User: What surface does this minibinder cover? The target is an alkyl hydroperoxide reductase subunit C/thiol specific antioxidant domain-containing protein from Paenibacillus.

Target sequence: MYEHRKFLKKSKGFSYELGKFFPSTIKRNQLDEQLNFEWIHKTINGTVIYIMSDSCTACNFEIVQEFSHNYKEFNHYMLLQSNEEGLKKIVEKYKLHFPIELCEIGAVDESLNYGALAPWVFMVDKFGGIVSAGVYPNYDGLEIQIKPLVSNRIDREN

Starting binder, 85 residues: SEIEEYRKAWERIKSPEFVAKMRKIVEEAEKKGASKEELAKALLKALKKEGLAKNPAMKYIGLAYIVQKLGLDPEEFMDYFLKIN

Predicted structure:
Amino acid sequence: MYEHRKFLKKSKGFSYELGKFFPSTIKRNQLDEQLNFEWIHKTINGTVIYIMSDSCTACNFEIVQEFSHNYKEFNHYMLLQSNEEGLKKIVEKYKLHFPIELCEIGAVDESLNYGALAPWVFMVDKFGGIVSAGVYPNYDGLEIQIKPLVSNRIDREN
Amino acid sequence: SEIEEYRKAWERIKSPEFVAKMRKIVEEAEKKGASKEELAKALLKALKKEGLAKNPAMKYIGLAYIVQKLGLDPEEFMDYFLKIN
């Protein structure tokens, strides 16, 4: 009699291996410049970290603006592959009001080992734990990704 | 500290011994024809028994890690992990 394996079967799973802490520092570019993230564990509700590029056709800064507005109780931060001119245009066009740092995604991937994909998001709790990570094809993708942070947030005003 | 407790819980959850314990729970649930919700509750019970769910975030991310490690799809279980107690 064959045992049917309802749960223990091959599946696609999450695209990123869970159980890691977000690093204290990340390589910004190939010039050994570092970005500091020690402030993450001083947050009250955690941090949404976007990795995006101005040359990424799937990168939609409008949904990021909308999402950050809807989830103001979390810290928001973007690593953006662009240049100073592109950063200025994106910030002005989309009215982005959270910290954005220029980067080379390949160098960032040396620190994070997530596959150098964009658009990408890390949902990082106040302890620095990566509780969700992946690509987000649309706004609803971000809503799915943030659920673990929302479950632990300090209640916002109703 | 809460950070040290969080890190220690992760060390235990990632250990081969704990993963093997959780695999047995999944195997038993399969044998009984349990629902995904029933499995999620059984896995949570095992976390709580070892004091590994004191931090609420560990409840669902620890369970998501376990099902991922066992070759299951965490997305199929996440809604149950987020709402069970």

Reply: It covers a long loop near the target's N-terminus, including F7, L18, G19 and F21, a patch formed by D125, F127 and V131, and a helix bearing K147, P148 and N152. All structures and binding outcomes here are computational estimates, with nothing measured.

User: Call the best design so far the template, and compare each round with it. What happens with I61N and L82I?

Reply: The pair comes out ahead in the prediction and becomes the template. On the binder's fourth helix, N61 keeps the contact I61 has with target V131 and adds a hydrogen bond to target D125. On the fifth helix, L82 only grazes the target, whereas I82 rests against its K147 and S151. An amide suits a site beside a carboxylate, but either edit could account for the gain.

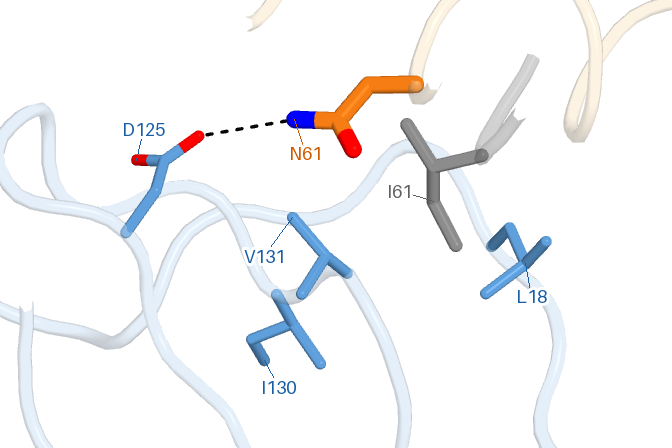
I61N is shown near target L18, D125, I130 and V131, with the old side chain gray, the new one orange and target residues blue. Dashes in these pictures mark polar contacts in a single prediction; a bond that most other predictions lack is treated as absent in the text.

User: What about K14S, in the binder's first helix?

Reply: It comes out far behind in the prediction. K14 lies against target G19 and donates a hydrogen bond to its backbone. With serine, the binder cannot be placed reliably, so there are no new contacts to read. Serine is probably too short to span that gap.

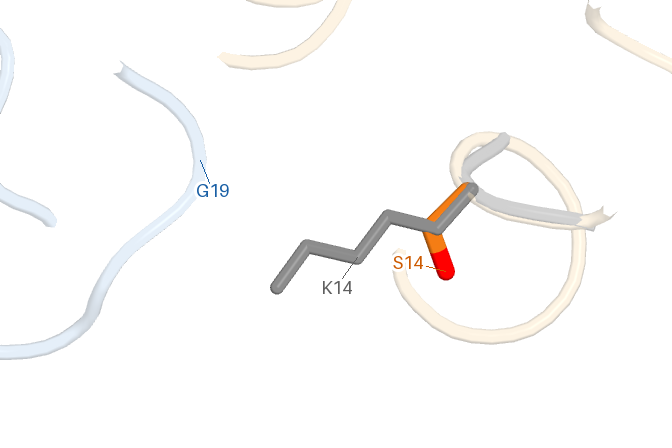
K14S is shown by target G19, with the variant laid onto the template's pose.

User: And Q68H, in the fourth helix?

Reply: The prediction puts it far behind, with no dependable binding arrangement. Binder Q68 hydrogen-bonds to the backbone of target Y16 and L18 while nestling against E17 and L18. Histidine can form hydrogen bonds too, but its rigid ring likely cannot reproduce the reach and geometry of glutamine's amide.

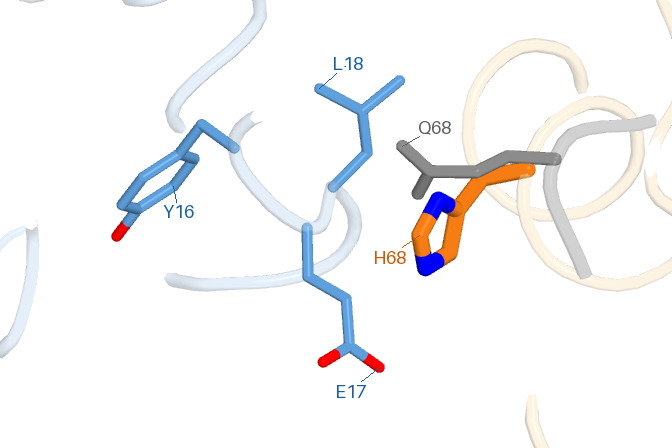
Q68H is shown near target Y16, E17 and L18, overlaid on the template's pose.

User: How do A57V and Y60F fare together?

Reply: They fall far behind in the prediction. In the template's fourth helix, A57 touches target F127 and Y60 sits on target P148. The edits add branching at one site and remove a hydroxyl at the other, and the variant's placement becomes uncertain. The old contacts don't reveal which edit is responsible.

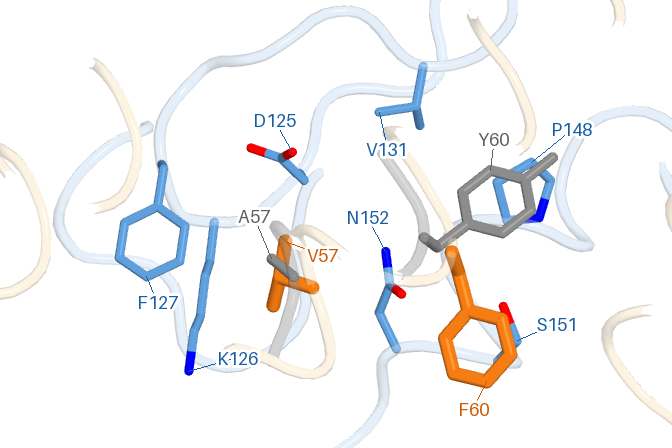
A57V and Y60F are shown with target residues including F127, V131, P148 and N152.

User: What does E2F do, at the start of the first helix?

Reply: This variant lands far behind in the prediction. Binder E2 leans on target F127, so an aromatic partner might seem natural, yet no trustworthy complex emerges. Glutamate's negative charge may matter, particularly since it stabilizes the N-terminal end of a helix.

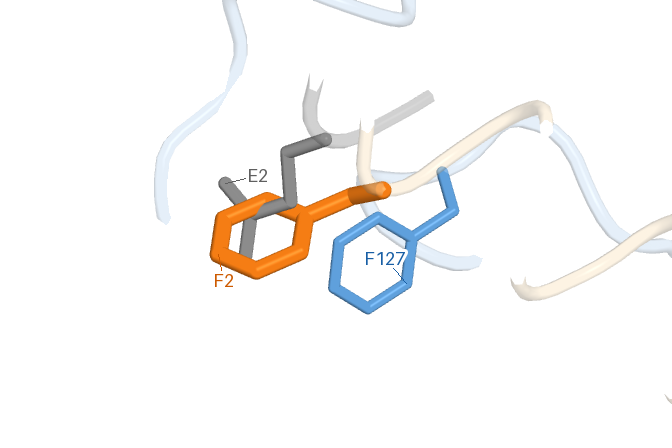
E2F is shown beside target F127.

User: And Y6Q with A57H?

Reply: Together they come out far behind in the prediction, without a well-defined pose. Binder Y6 lays its ring against target F21 and F127 and hydrogen-bonds to D125. Glutamine remains polar but lacks that flat surface. Meanwhile, H57 puts a polar ring where alanine meets target F127. Either change could be the cause.

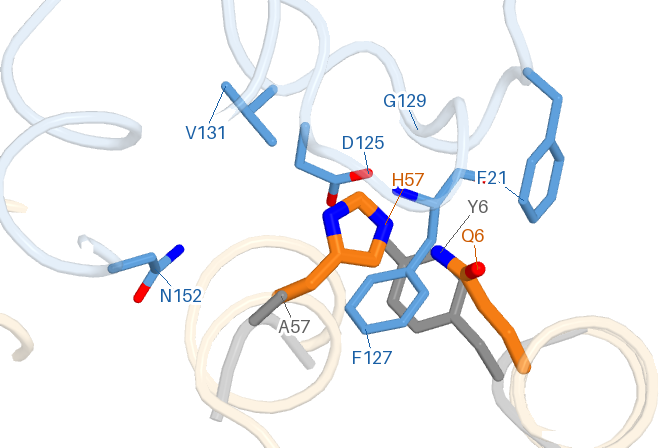
Y6Q and A57H are shown near target F21, D125, F127 and V131, superimposed on the template's pose.

User: What about A64V and Y65F, neighbors in the fourth helix?

Reply: They come out behind in the prediction. A64 just brushes target L18, while V64 reaches target F14. Y65 rests on target G19, but F65 only skims L18 and G19, and binder P74 moves from target L18 to F14. A looser fit along this loop may explain the setback, though the edits cannot be separated.

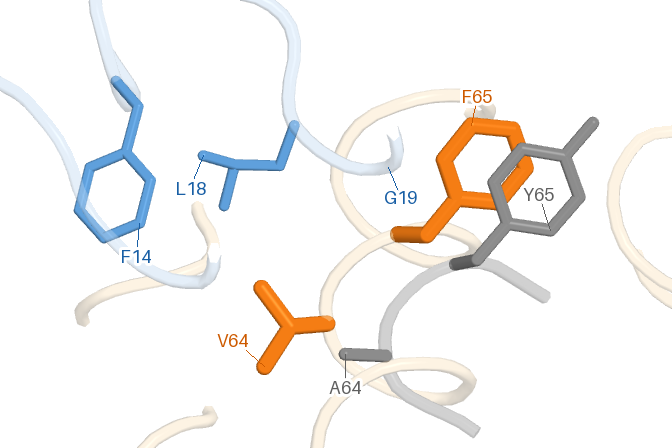
A64V and Y65F are shown with target F14, L18 and G19.

User: How does I3K with A64F compare?

Reply: The prediction places it behind the template. In the first helix, I3 contacts target H41, whereas K3 lies against target F127. F64 reaches target P148, which alanine does not, but binder Y60 shifts from P148 to S151, and binder P74 again loses target L18. The large ring may displace an existing contact, although the lysine could be equally responsible.

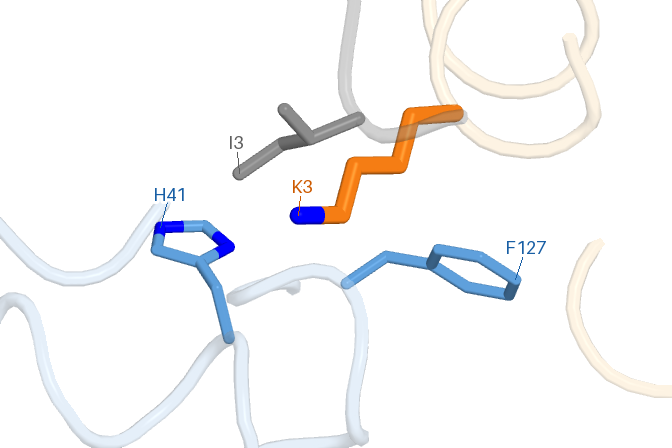
I3K is shown near target H41 and F127.

User: What if the edit is E2N?

Reply: It trails the template in the prediction. N2 still touches target F127, as E2 does, and binder E30 gains a salt bridge to target R5. However, binder A57 loses target F127 and binder P74 loses target L18. The local contact doesn't explain the result, but losing the charge is a possibility shared with E2F.

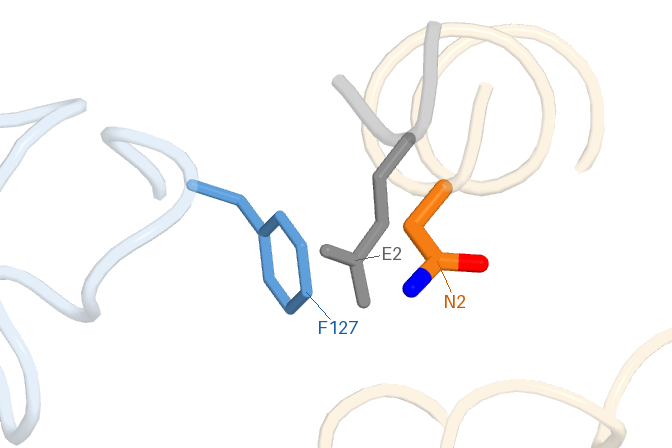
E2N is shown next to target F127.

User: And Q68M?

Reply: That comes out far behind in the prediction, with the binder's position unresolved. Methionine is flexible and roughly glutamine's size, but it cannot replace the amide's hydrogen bonds to the backbone of target Y16 and L18. Taken with Q68H, this suggests that the loop needs well-placed hydrogen bonding as well as a side chain that fits.

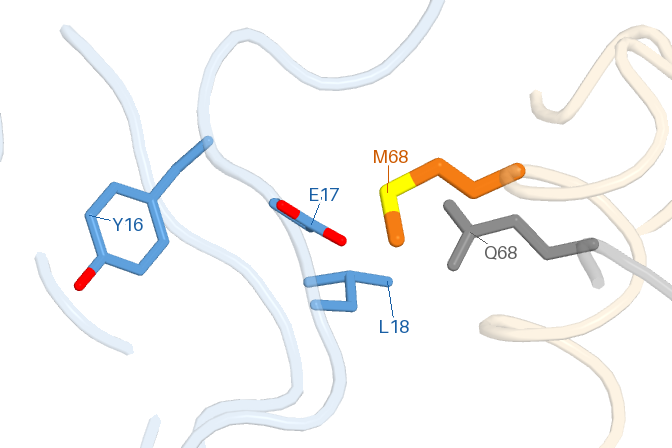
Q68M is shown with target Y16, E17 and L18.

User: What happens with D79E, in the fifth helix?

Reply: It comes out behind in the prediction. Binder D79 forms a salt bridge with target K147, while E79 makes no consistent contact. Binder M78 also loses K147, and binder I3 and P74 lose target H41 and L18, respectively. The charge is unchanged, so the extra methylene probably positions the carboxylate less well.

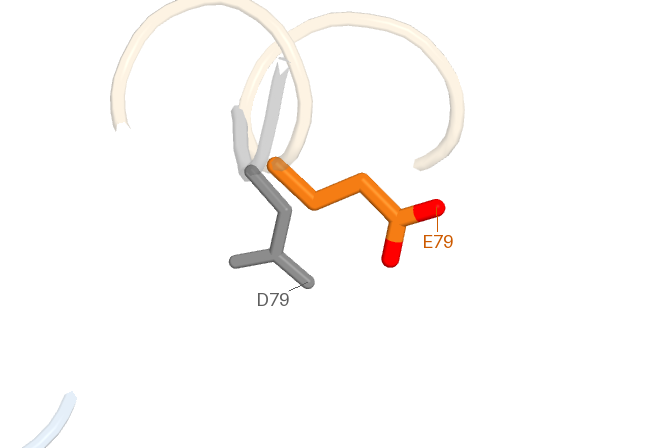
D79E is shown with the old binder laid onto the new pose and no target residue close enough to draw.

User: How about E2T?

Reply: The prediction leaves it behind. The shorter T2 has only a glancing contact with target F127, where E2 rests more fully. Reach cannot be the whole explanation, since N2 keeps that contact and also trails. Every replacement tried here removes the negative charge, which suggests a role for it even without a salt bridge to the target.

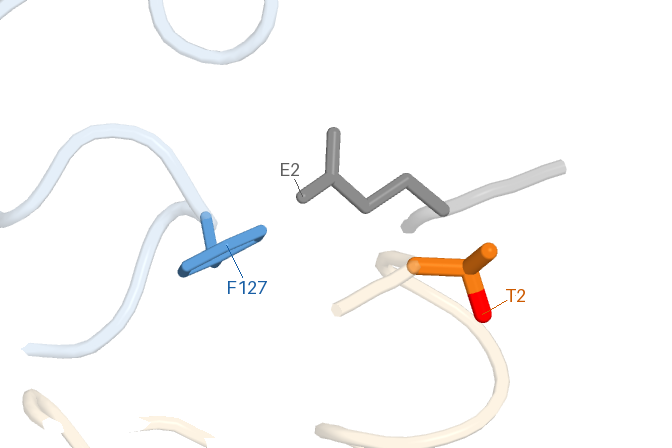
E2T is shown alongside target F127.

User: And P56K, at the start of the fourth helix?

Reply: It comes out ahead in the prediction and is carried forward. P56 hardly reaches target N152, whereas K56 lies against N152 and D155. Binder A57 also picks up N152, though binder N55 loses target F127. Lysine's length likely extends the interface, and its charge may suit the nearby aspartate, although no salt bridge appears.

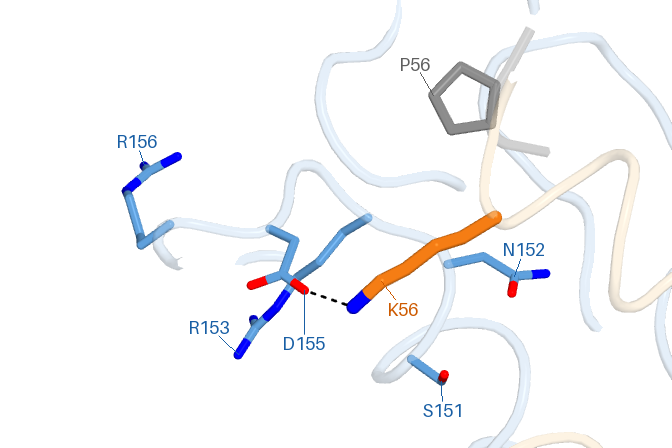
P56K is shown near target S151, N152, R153, D155 and R156.

User: What about L72R, in the loop after that helix?

Reply: It drops far behind in the prediction. Binder L72 rests against target F7, while R72 finds no lasting partner and the pose shifts. Binder E30 and L39 lose F7 too, and binder K14 loses its hydrogen bond to target G19. A new hydrogen bond from binder R7 to target H41 does not compensate. The charge probably disrupts a hydrophobic cluster around F7.

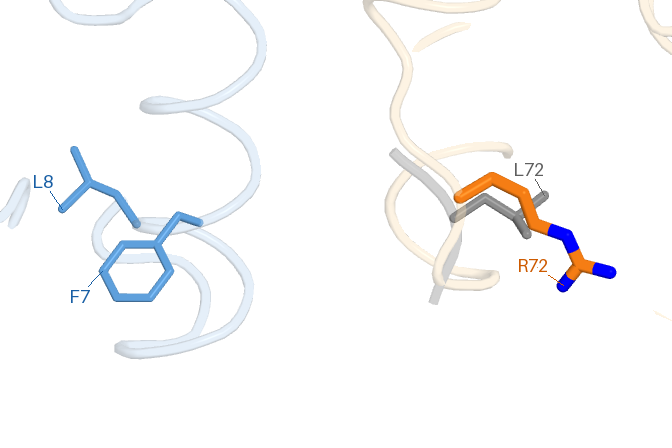
L72R is shown with target F7 and L8.

User: How does A34L do, between the second and third helices?

Reply: It moves ahead in the prediction and joins the template. A34 only brushes target F7, whereas L34 and its neighbor G33 hydrogen-bond to target K6 through their backbones. Binder E30 gains a salt bridge to target R5 and binder D73 meets target K9, while binder F77 loses target F7. Because the new bond uses the backbone, leucine may help indirectly by settling the loop.

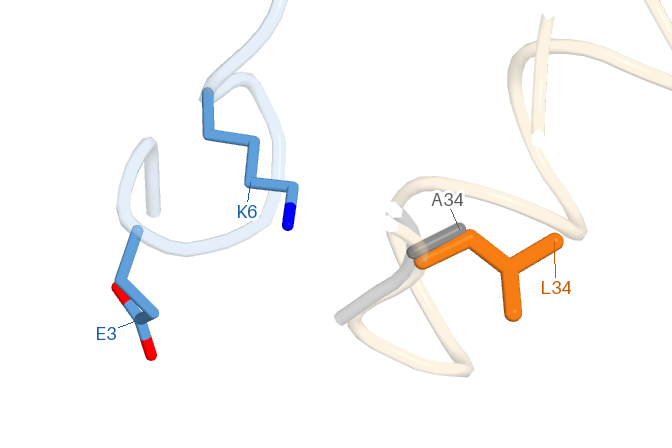
A34L is shown near target E3 and K6.

User: And N55Q with A57I?

Reply: The prediction puts the pair ahead, and both edits are kept. In the loop before the fourth helix, Q55 settles against target F127, which N55 only grazes. I57 retains alanine's contacts with target F127 and N152, adds D125 and V131, and hydrogen-bonds to N152 through its backbone. Better filling of this patch is a plausible reason, though neither edit is isolated. Position 57 can evidently take a larger residue, so bulk alone is unlikely to explain the rounds with valine and histidine.

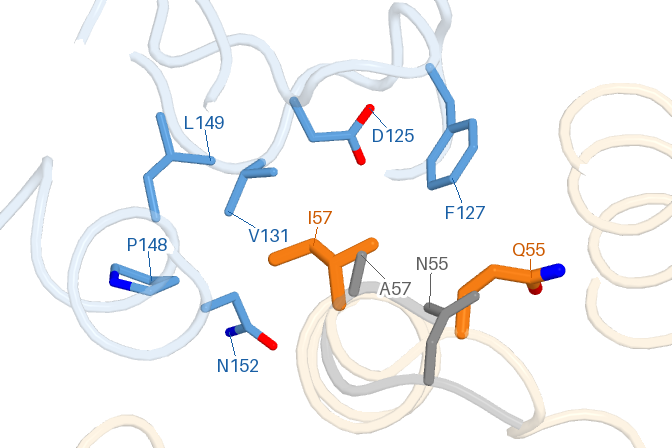
N55Q and A57I are shown with target residues including D125, F127, V131 and N152.

User: Which design is best overall?

Reply: The one carrying A34L, N55Q, P56K, A57I, I61N and L82I. It comes out far ahead of the start in the prediction, with a confidently modelled interface. Its N61 still touches target V131, though the hydrogen bond to D125 no longer appears.

Final binder: SEIEEYRKAWERIKSPEFVAKMRKIVEEAEKKGLSKEELAKALLKALKKEGLAKQKIMKYNGLAYIVQKLGLDPEEFMDYFIKIN

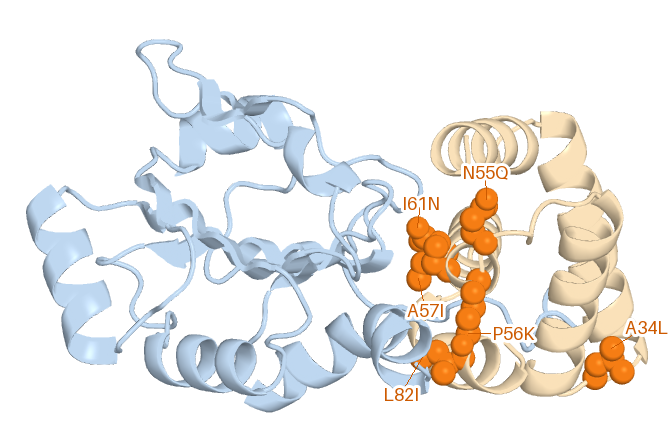
The whole final complex is shown with the target pale blue, the binder pale orange and side chains that differ from the start as orange spheres.

User: What does this target want from a binder?

Reply: Along the target's N-terminal loop, the predictions favor polar side chains that reach its backbone: binder K14 for target G19, and binder Q68 for target Y16 and L18. They favor hydrophobic cover for target F7 from binder L39 and L72, with leucine at binder position 34 nearby.

Around target F127 and V131, the favored binder combines E2, the aromatic Y6, Q55, the hydrophobic I57 and N61, though only E2 is tested alone. At the target's helix, the predictions favor the long binder K56 beside N152 and the short, acidic binder D79 opposite K147, with binder Y60 and I82 supplying packing.

On the binder, they argue against shortening K14, replacing Q68's amide, putting a charge at 72, lengthening D79 or removing E2's charge. Enlarging A64 also looks unfavorable, though that evidence comes only from paired edits.